A minibinder against a TetR/AcrR family C-terminal domain

Target sequence: IRTLRLEDRLVLDAAFALFLRDTTRLQAAGRRAGSAEAFRRVLARTALAMPSTPLVVRALAAAGDDAAQRDRVRLLLQVLFRQSERYLERVVIEHGWTSGSGVGRDARTFWSAVFGATLLADAGVTGGPSDLDLAGTVSIREIREIR

Starting binder sequence: LTKKESLKKIVDVLFEILAIIFSSGYANNPKKQAKVSKKVSKLRKLIKENGDKSLDPVLKNAKKVIKTAKNFPKLAAATADLMDDVADLEEAAS

Modelled complex:
Amino acid sequence: IRTLRLEDRLVLDAAFALFLRDTTRLQAAGRRAGSAEAFRRVLARTALAMPSTPLVVRALAAAGDDAAQRDRVRLLLQVLFRQSERYLERVVIEHGWTSGSGVGRDARTFWSAVFGATLLADAGVTGGPSDLDLAGTVSIREIREIR
Amino acid sequence: LTKKESLKKIVDVLFEILAIIFSSGYANNPKKQAKVSKKVSKLRKLIKENGDKSLDPVLKNAKKVIKTAKNFPKLAAATADLMDDVADLEEAAS
Repeated sequence: IRTLRLEDRLVLDAAFALFLRDTTRLQAAGRRAGSAEAFRRVLARTALAMPSTPLVVRALAAAGDDAAQRDRVRLLLQVLFRQSERYLERVVIEHGWTSGSGVGRDARTFWSAVFGATLLADAGVTGGPSDLDLAGTVSIREIREIR
Repeated sequence: LTKKESLKKIVDVLFEILAIIFSSGYANNPKKQAKVSKKVSKLRKLIKENGDKSLDPVLKNAKKVIKTAKNFPKLAAATADLMDDVADLEEAAS
């Protein structure tokens, strides 16, 4: 059974609030996008560039068998997915766009891919953000009639 | 203080509160709870000094996050509501 050291707990304490703050900046960047394609690309680029993203990945990996830390990780992820789903729903409504997969699935797939890409980059297994189609994980598209 | 500077201070205090609530053991730590109480008082003063009544829900939502700290599903929902407010404040302050 692994027990978190004091230093790991302090990093965990700092990472969650920093990450939530970075996500508000991500949302602001996405709101400025003028098309669904630009929106998807801005989300992907910004989420990978956030300084808090690697801290959260480390915190998730470090939670281990500590029940209290697992509960805190679960709380952060519940907040993140709920916040992201509500954000995507607002964006869809404001622009008249659609979500092919549904905003809940979009949010879960997107963040899973961001965290996975971050973990792989830490291991040296990446050719850069363009090697992963993170923008493609978000199924938001403009409504167009083709006839 | 300009309106923009006032909003930035409000956002800063909100994240200070969130950092403490999300820290290990908050719900059973009287020292951390006292720190949050002091920061809520600071938040209340900043909102009053700003004078914009549209900020009244921000204080309400911050208090709801504190109130729900022992019930994770409710805490997650309350935090998501507060984060909507924060996103609007960040945009207004930029």

The target was the C-terminal domain of a TetR/AcrR family transcriptional regulator from an unclassified Curtobacterium, and the binder had 94 residues. Nothing here was measured: all structures and effects on binding were computed.

The site was helical, with a nonpolar patch formed by target F16, L20, L75 and V79 and a border rich in arginine. The binder laid F15 and F22 from helix 1, and F72, L75, T79 and M83 from helix 4, on and around this patch. Its acidic residues paired with target R21, R31, R86 and R90, and the loop after helix 1 reached target D13. Each trial edited the incumbent, the best design at that point.

1. L75F was predicted to be beneficial. This helix 4 residue packed against the target's own L75 both as leucine and as phenylalanine. Elsewhere, binder F22 gained target L76 and V79, and binder F15 gained target T24, while contacts with target D13, D71 and R21 were lost. The ring may have seated the binder more snugly on the nonpolar patch. The edit was carried forward.

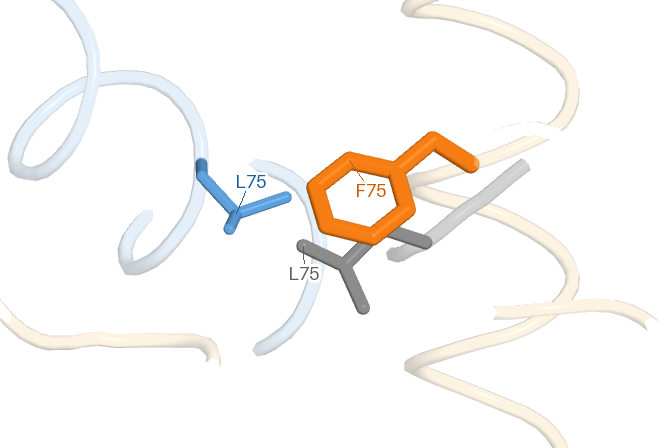
Binder L75F beside target L75, with the old side chain gray, the new one orange and target residues blue. Only one of the repeated predictions is pictured each time, with dashes for its possible hydrogen bonds; some don't hold up in repeat predictions, and the text doesn't count them.

2. With A76I, predicted affinity was lower. The helix 4 alanine had only grazed the target, whereas isoleucine packed against target L75, Q78 and V79. However, binder F15 lost target L20, binder F22 lost target F16, and binder A77 lost target R82. The branched side chain probably propped the surfaces apart, trading established packing for local contact.

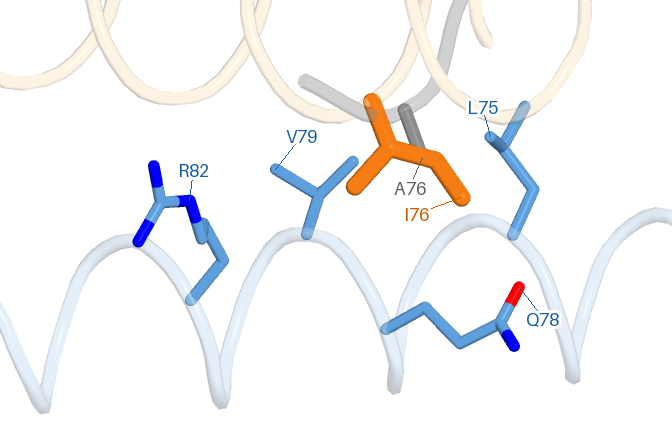
Binder A76I with target L75, Q78, V79 and R82.

3. A80R was expected to hurt badly. Alanine on helix 4 had sat against target V79, R82 and Q83, and with arginine the complex could not be modelled reliably. A long, positive side chain was plausibly a poor fit so near target R82 and R86, though no dependable structure confirmed this.

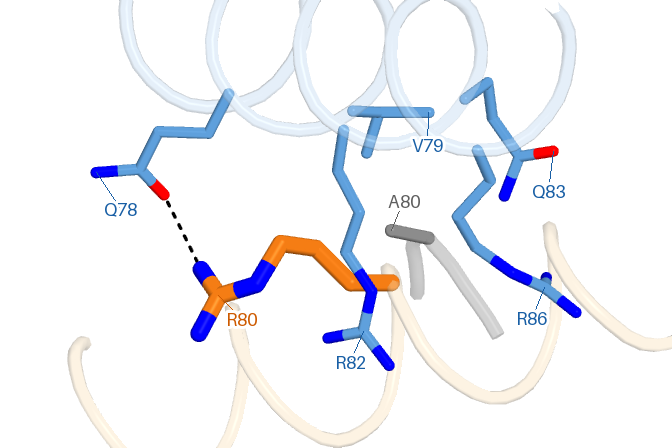
Binder A80R with target Q78, V79, R82, Q83 and R86.

4. V86I was predicted to be deleterious. The extra carbon turned a glancing contact between helix 4 and target T24 into real packing, and binder A80 picked up target R86. Binder F22, though, came away from target F16. Contact near the edge seemingly did not repay that loss on the nonpolar patch.

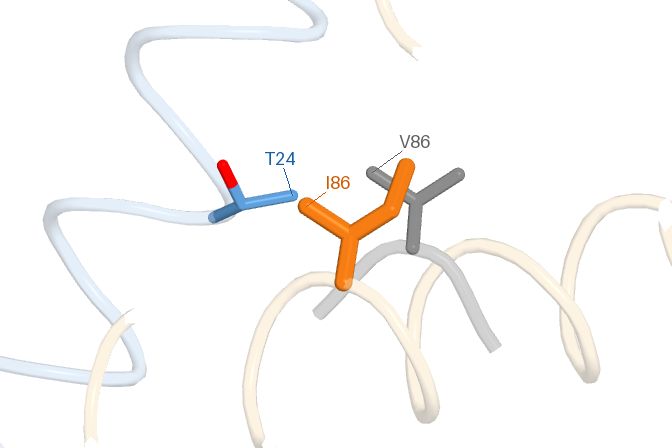
Binder V86I beside target T24.

5. A87L left predicted affinity about the same. Alanine, late in helix 4, had lain just within reach of target T24, Q27 and R31. Leucine packed against target Q27 and Y87, and binder E90 met target T24. There was evidently room here, but filling it brought no clear gain, and the incumbent stayed.

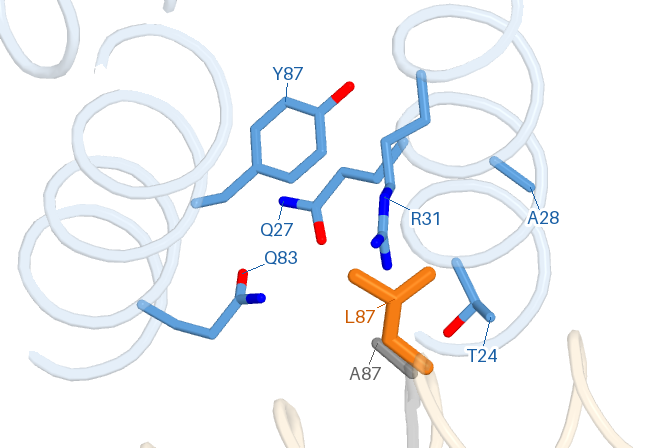
Binder A87L with target T24, Q27, A28, R31, Q83 and Y87.

6. A80W was expected to reduce affinity. Tryptophan kept the alanine's contacts with target V79 and R82 but exchanged Q83 for Q78. Across the interface, binder F15 lost target L20 and T24, and binder S24 lost its backbone hydrogen bond to target D13. The bulky ring appeared to shift the binder, and new salt bridges from binder E90 to target R21 and R25 did not compensate.

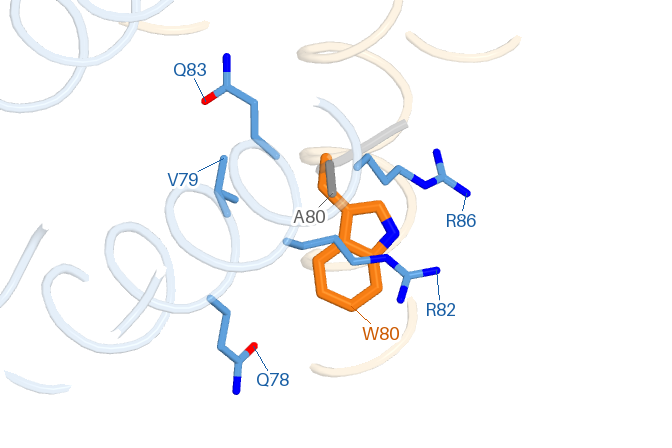
Binder A80W with target Q78, V79, R82, Q83 and R86.

7. Predicted affinity fell with S23D. The loop serine had only brushed target D13 and R72, and aspartate put a negative charge close to D13. Repulsion was the likely cause. Binder F15, F22 and F72 also shed packing contacts, although binder D81 gained a salt bridge to target R82.

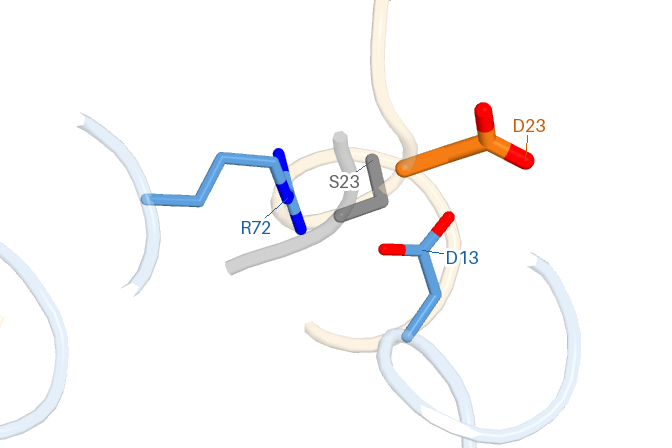
Binder S23D with target D13 and R72.

8. A80V was expected to enhance affinity. Valine retained the alanine's packing against target V79, R82 and Q83 and extended it to R86. Binder S23 regained target D13, while binder A77 lost target R82. A compact nonpolar branch seemed to fill the available space without the disruption seen with arginine or tryptophan. The design carrying L75F+A80V became the incumbent.

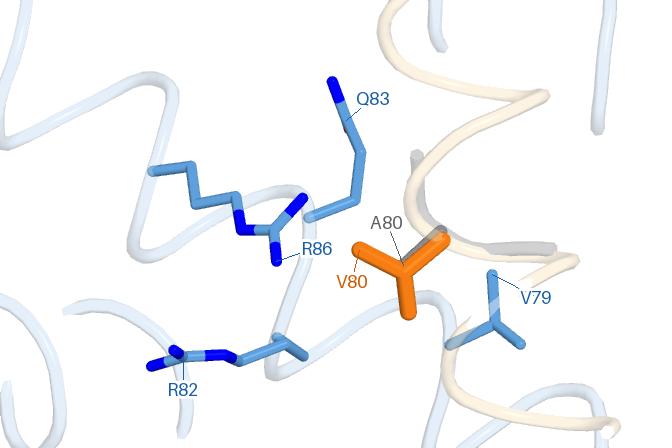
Binder A80V with target V79, R82, Q83 and R86.

9. D88Y was predicted to be neutral. The helix 4 aspartate had formed a salt bridge with target R90, whereas tyrosine found no stable partner. Binder D84 took up the bridge to R90, which may explain why the loss was tolerated. The edit was not kept.

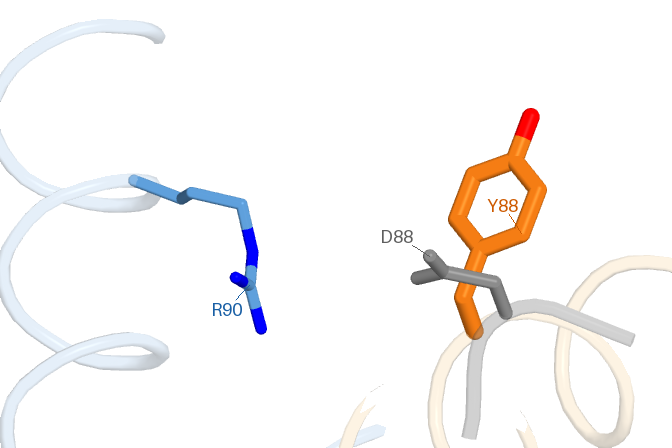
Binder D88Y beside target R90.

10. With V80Y, predicted affinity was far lower. Tyrosine still touched target V79 and R82 but gave up the valine's contacts with Q83 and R86, and small gains at target T24 and R25 did not rescue it. The ring presumably fitted this confined spot poorly. Size alone did not set the penalty, since the larger tryptophan had cost less against the earlier incumbent.

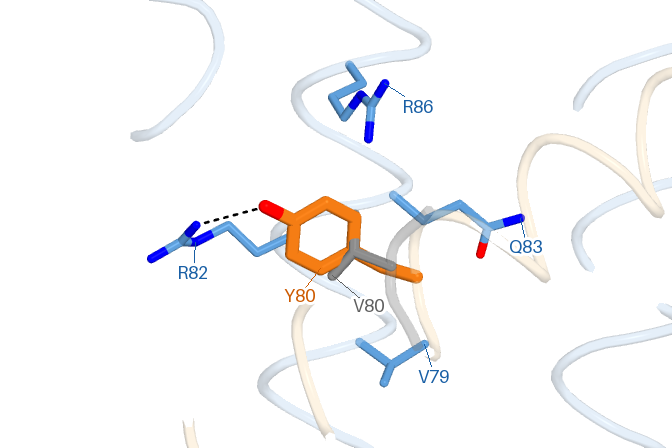
Binder V80Y with target V79, R82, Q83 and R86.

11. D84A was predicted to be strongly deleterious. From helix 4, aspartate had hydrogen-bonded to target Q83 and formed a salt bridge with target R86. Alanine could only pack against R86, and binder V80 lost its own contact with that arginine. The carboxylate thus appeared to anchor this stretch of the interface.

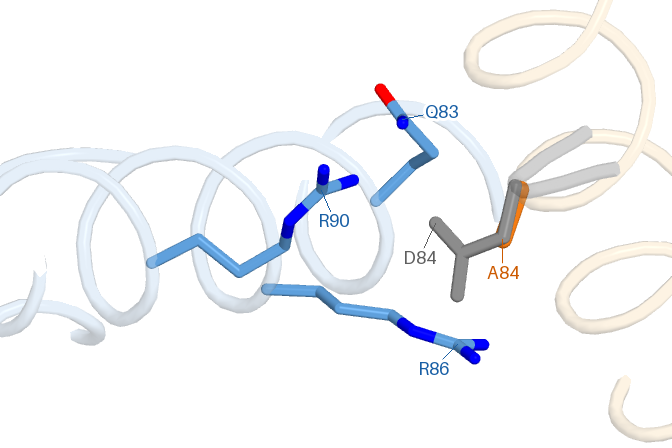
Binder D84A with target Q83, R86 and R90.

12. M83H was expected to reduce affinity sharply. The helix 4 methionine had packed against target L20 and Q83. Histidine kept both, added target T24 and hydrogen-bonded to the backbone of target L20, so the contacts alone did not explain the drop. Perhaps partly burying a rigid, polar ring cost more than the hydrogen bond returned.

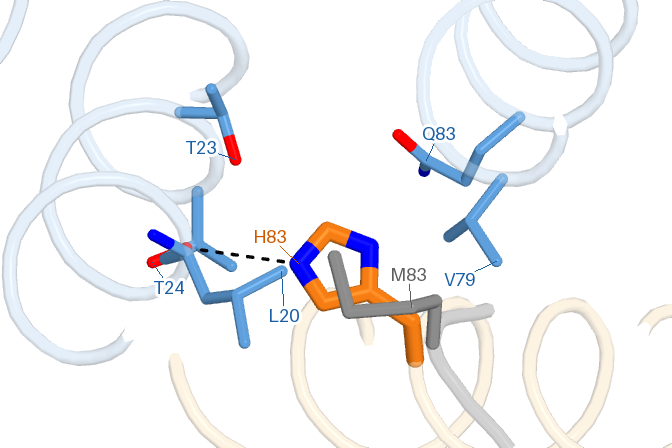
Binder M83H with target L20, T23, T24, V79 and Q83.

13. D84E gave much lower predicted affinity. Glutamate preserved the salt bridge to target R86 and added one to R90, but lost the aspartate's hydrogen bond to target Q83. Alanine had lost that bond too. Together they suggested that charge was not enough, and that the shorter reach of aspartate placed its carboxylate where both Q83 and R86 could use it.

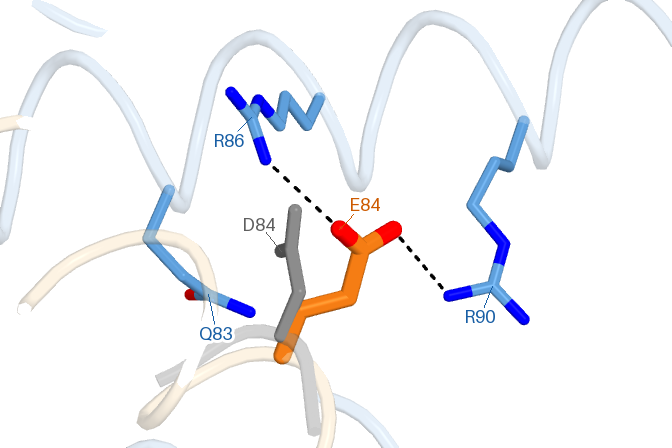
Binder D84E with target Q83, R86 and R90.

14. E91D was expected neither to help nor to hurt. Near the end of helix 4, aspartate kept the salt bridge to target R31 and lost only the glutamate's packing against it. A flexible arginine at the rim could probably adjust to either length. The incumbent was retained.

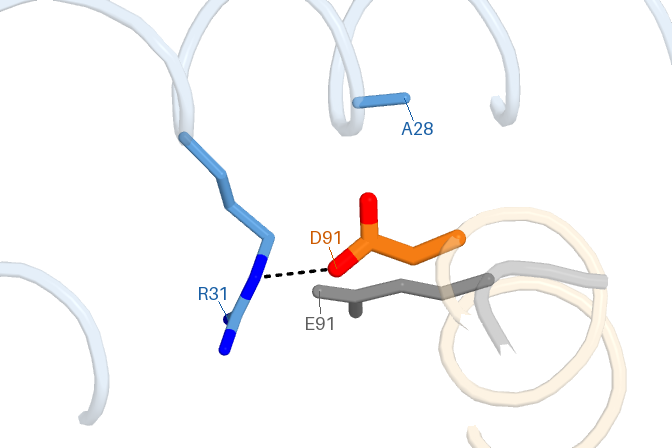
Binder E91D with target A28 and R31.

15. F75R made little difference to predicted affinity. Packing against target L75 gave way to a salt bridge with target D71. Binder E90 gained bridges to target R21 and R25, while binder F15 lost target T24 and binder V80 lost target Q83. Electrostatic gains apparently balanced the lost packing, so an aromatic ring was not the only option here. Phenylalanine stayed.

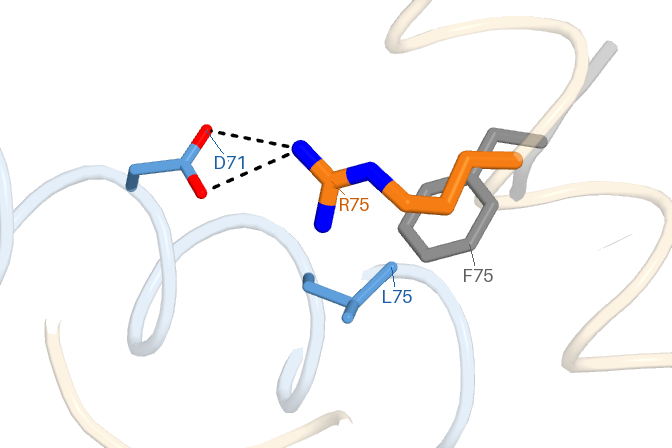
Binder F75R with target D71 and L75.

16. F15K was expected to hurt severely. The helix 1 phenylalanine had rested on target L20, R21 and T24, and the lysine variant yielded no trustworthy binding arrangement. Removing a broad nonpolar face and bringing a positive charge toward target R21 could each have contributed.

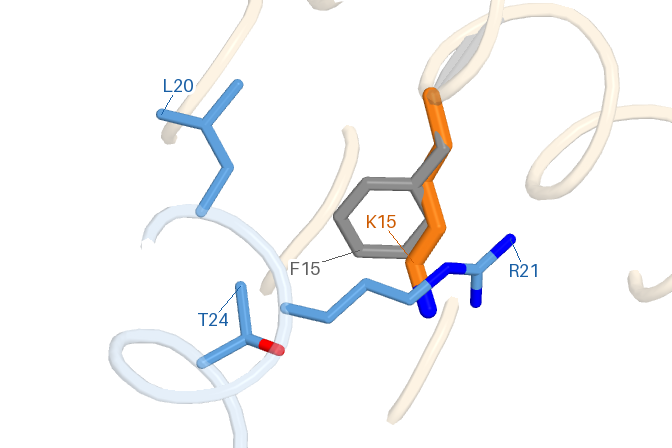
Binder F15K, laid onto the earlier design's pose, with target L20, R21 and T24.

17. S23R was predicted to be neutral. Like serine, arginine packed against target D13, but it formed no salt bridge, and binder S24 lost its backbone hydrogen bond to D13. Reversing the charge of S23D avoided that penalty without earning a benefit, and the edit was not kept.

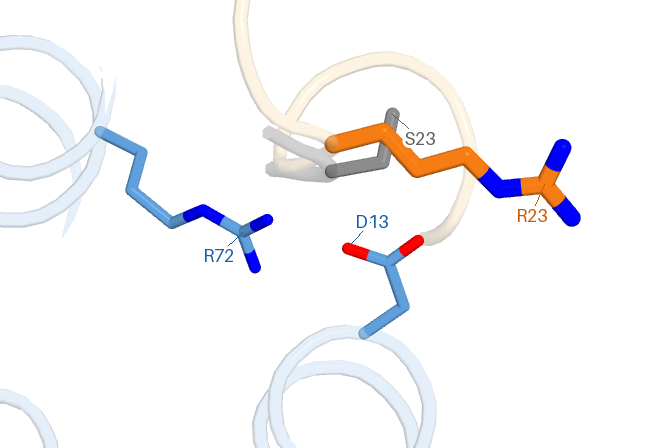
Binder S23R with target D13 and R72.

The best design overall carried L75F+A80V. Its predicted affinity was far higher than that of the starting binder, and its interface was modelled with confidence.

Final binder sequence: LTKKESLKKIVDVLFEILAIIFSSGYANNPKKQAKVSKKVSKLRKLIKENGDKSLDPVLKNAKKVIKTAKNFPKFAAATVDLMDDVADLEEAAS

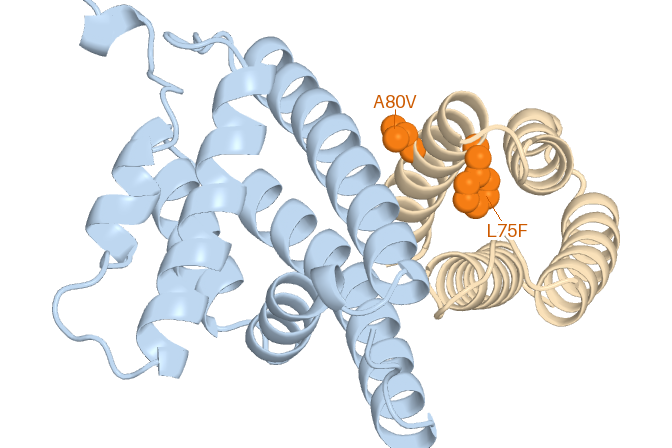
The whole final complex, with the target pale blue, the binder pale orange and the side chains that differ from the start as orange spheres.

For this target, the predictions favored a nonpolar center held by well-placed acidic residues. Binder F15 and M83 suited the surface around target L20, where lysine and histidine, respectively, were very costly. Binder F22 was never edited, but it spread across the nonpolar patch, and several losing edits loosened it. Binder position 75 favored phenylalanine over leucine, with arginine a comparable alternative that reached target D71. Position 80 favored compact valine, and position 84 specifically aspartate, engaging target Q83 and R86. The binder's rim positions 87, 88 and 91 tolerated the edits tried.

The predictions argued against extra bulk at binder positions 76 and 86, aromatic rings or arginine at 80, and a negative charge at 23, next to target D13. New contacts or salt bridges generally did not pay when they came at the expense of the central packing or the hydrogen bond to target Q83.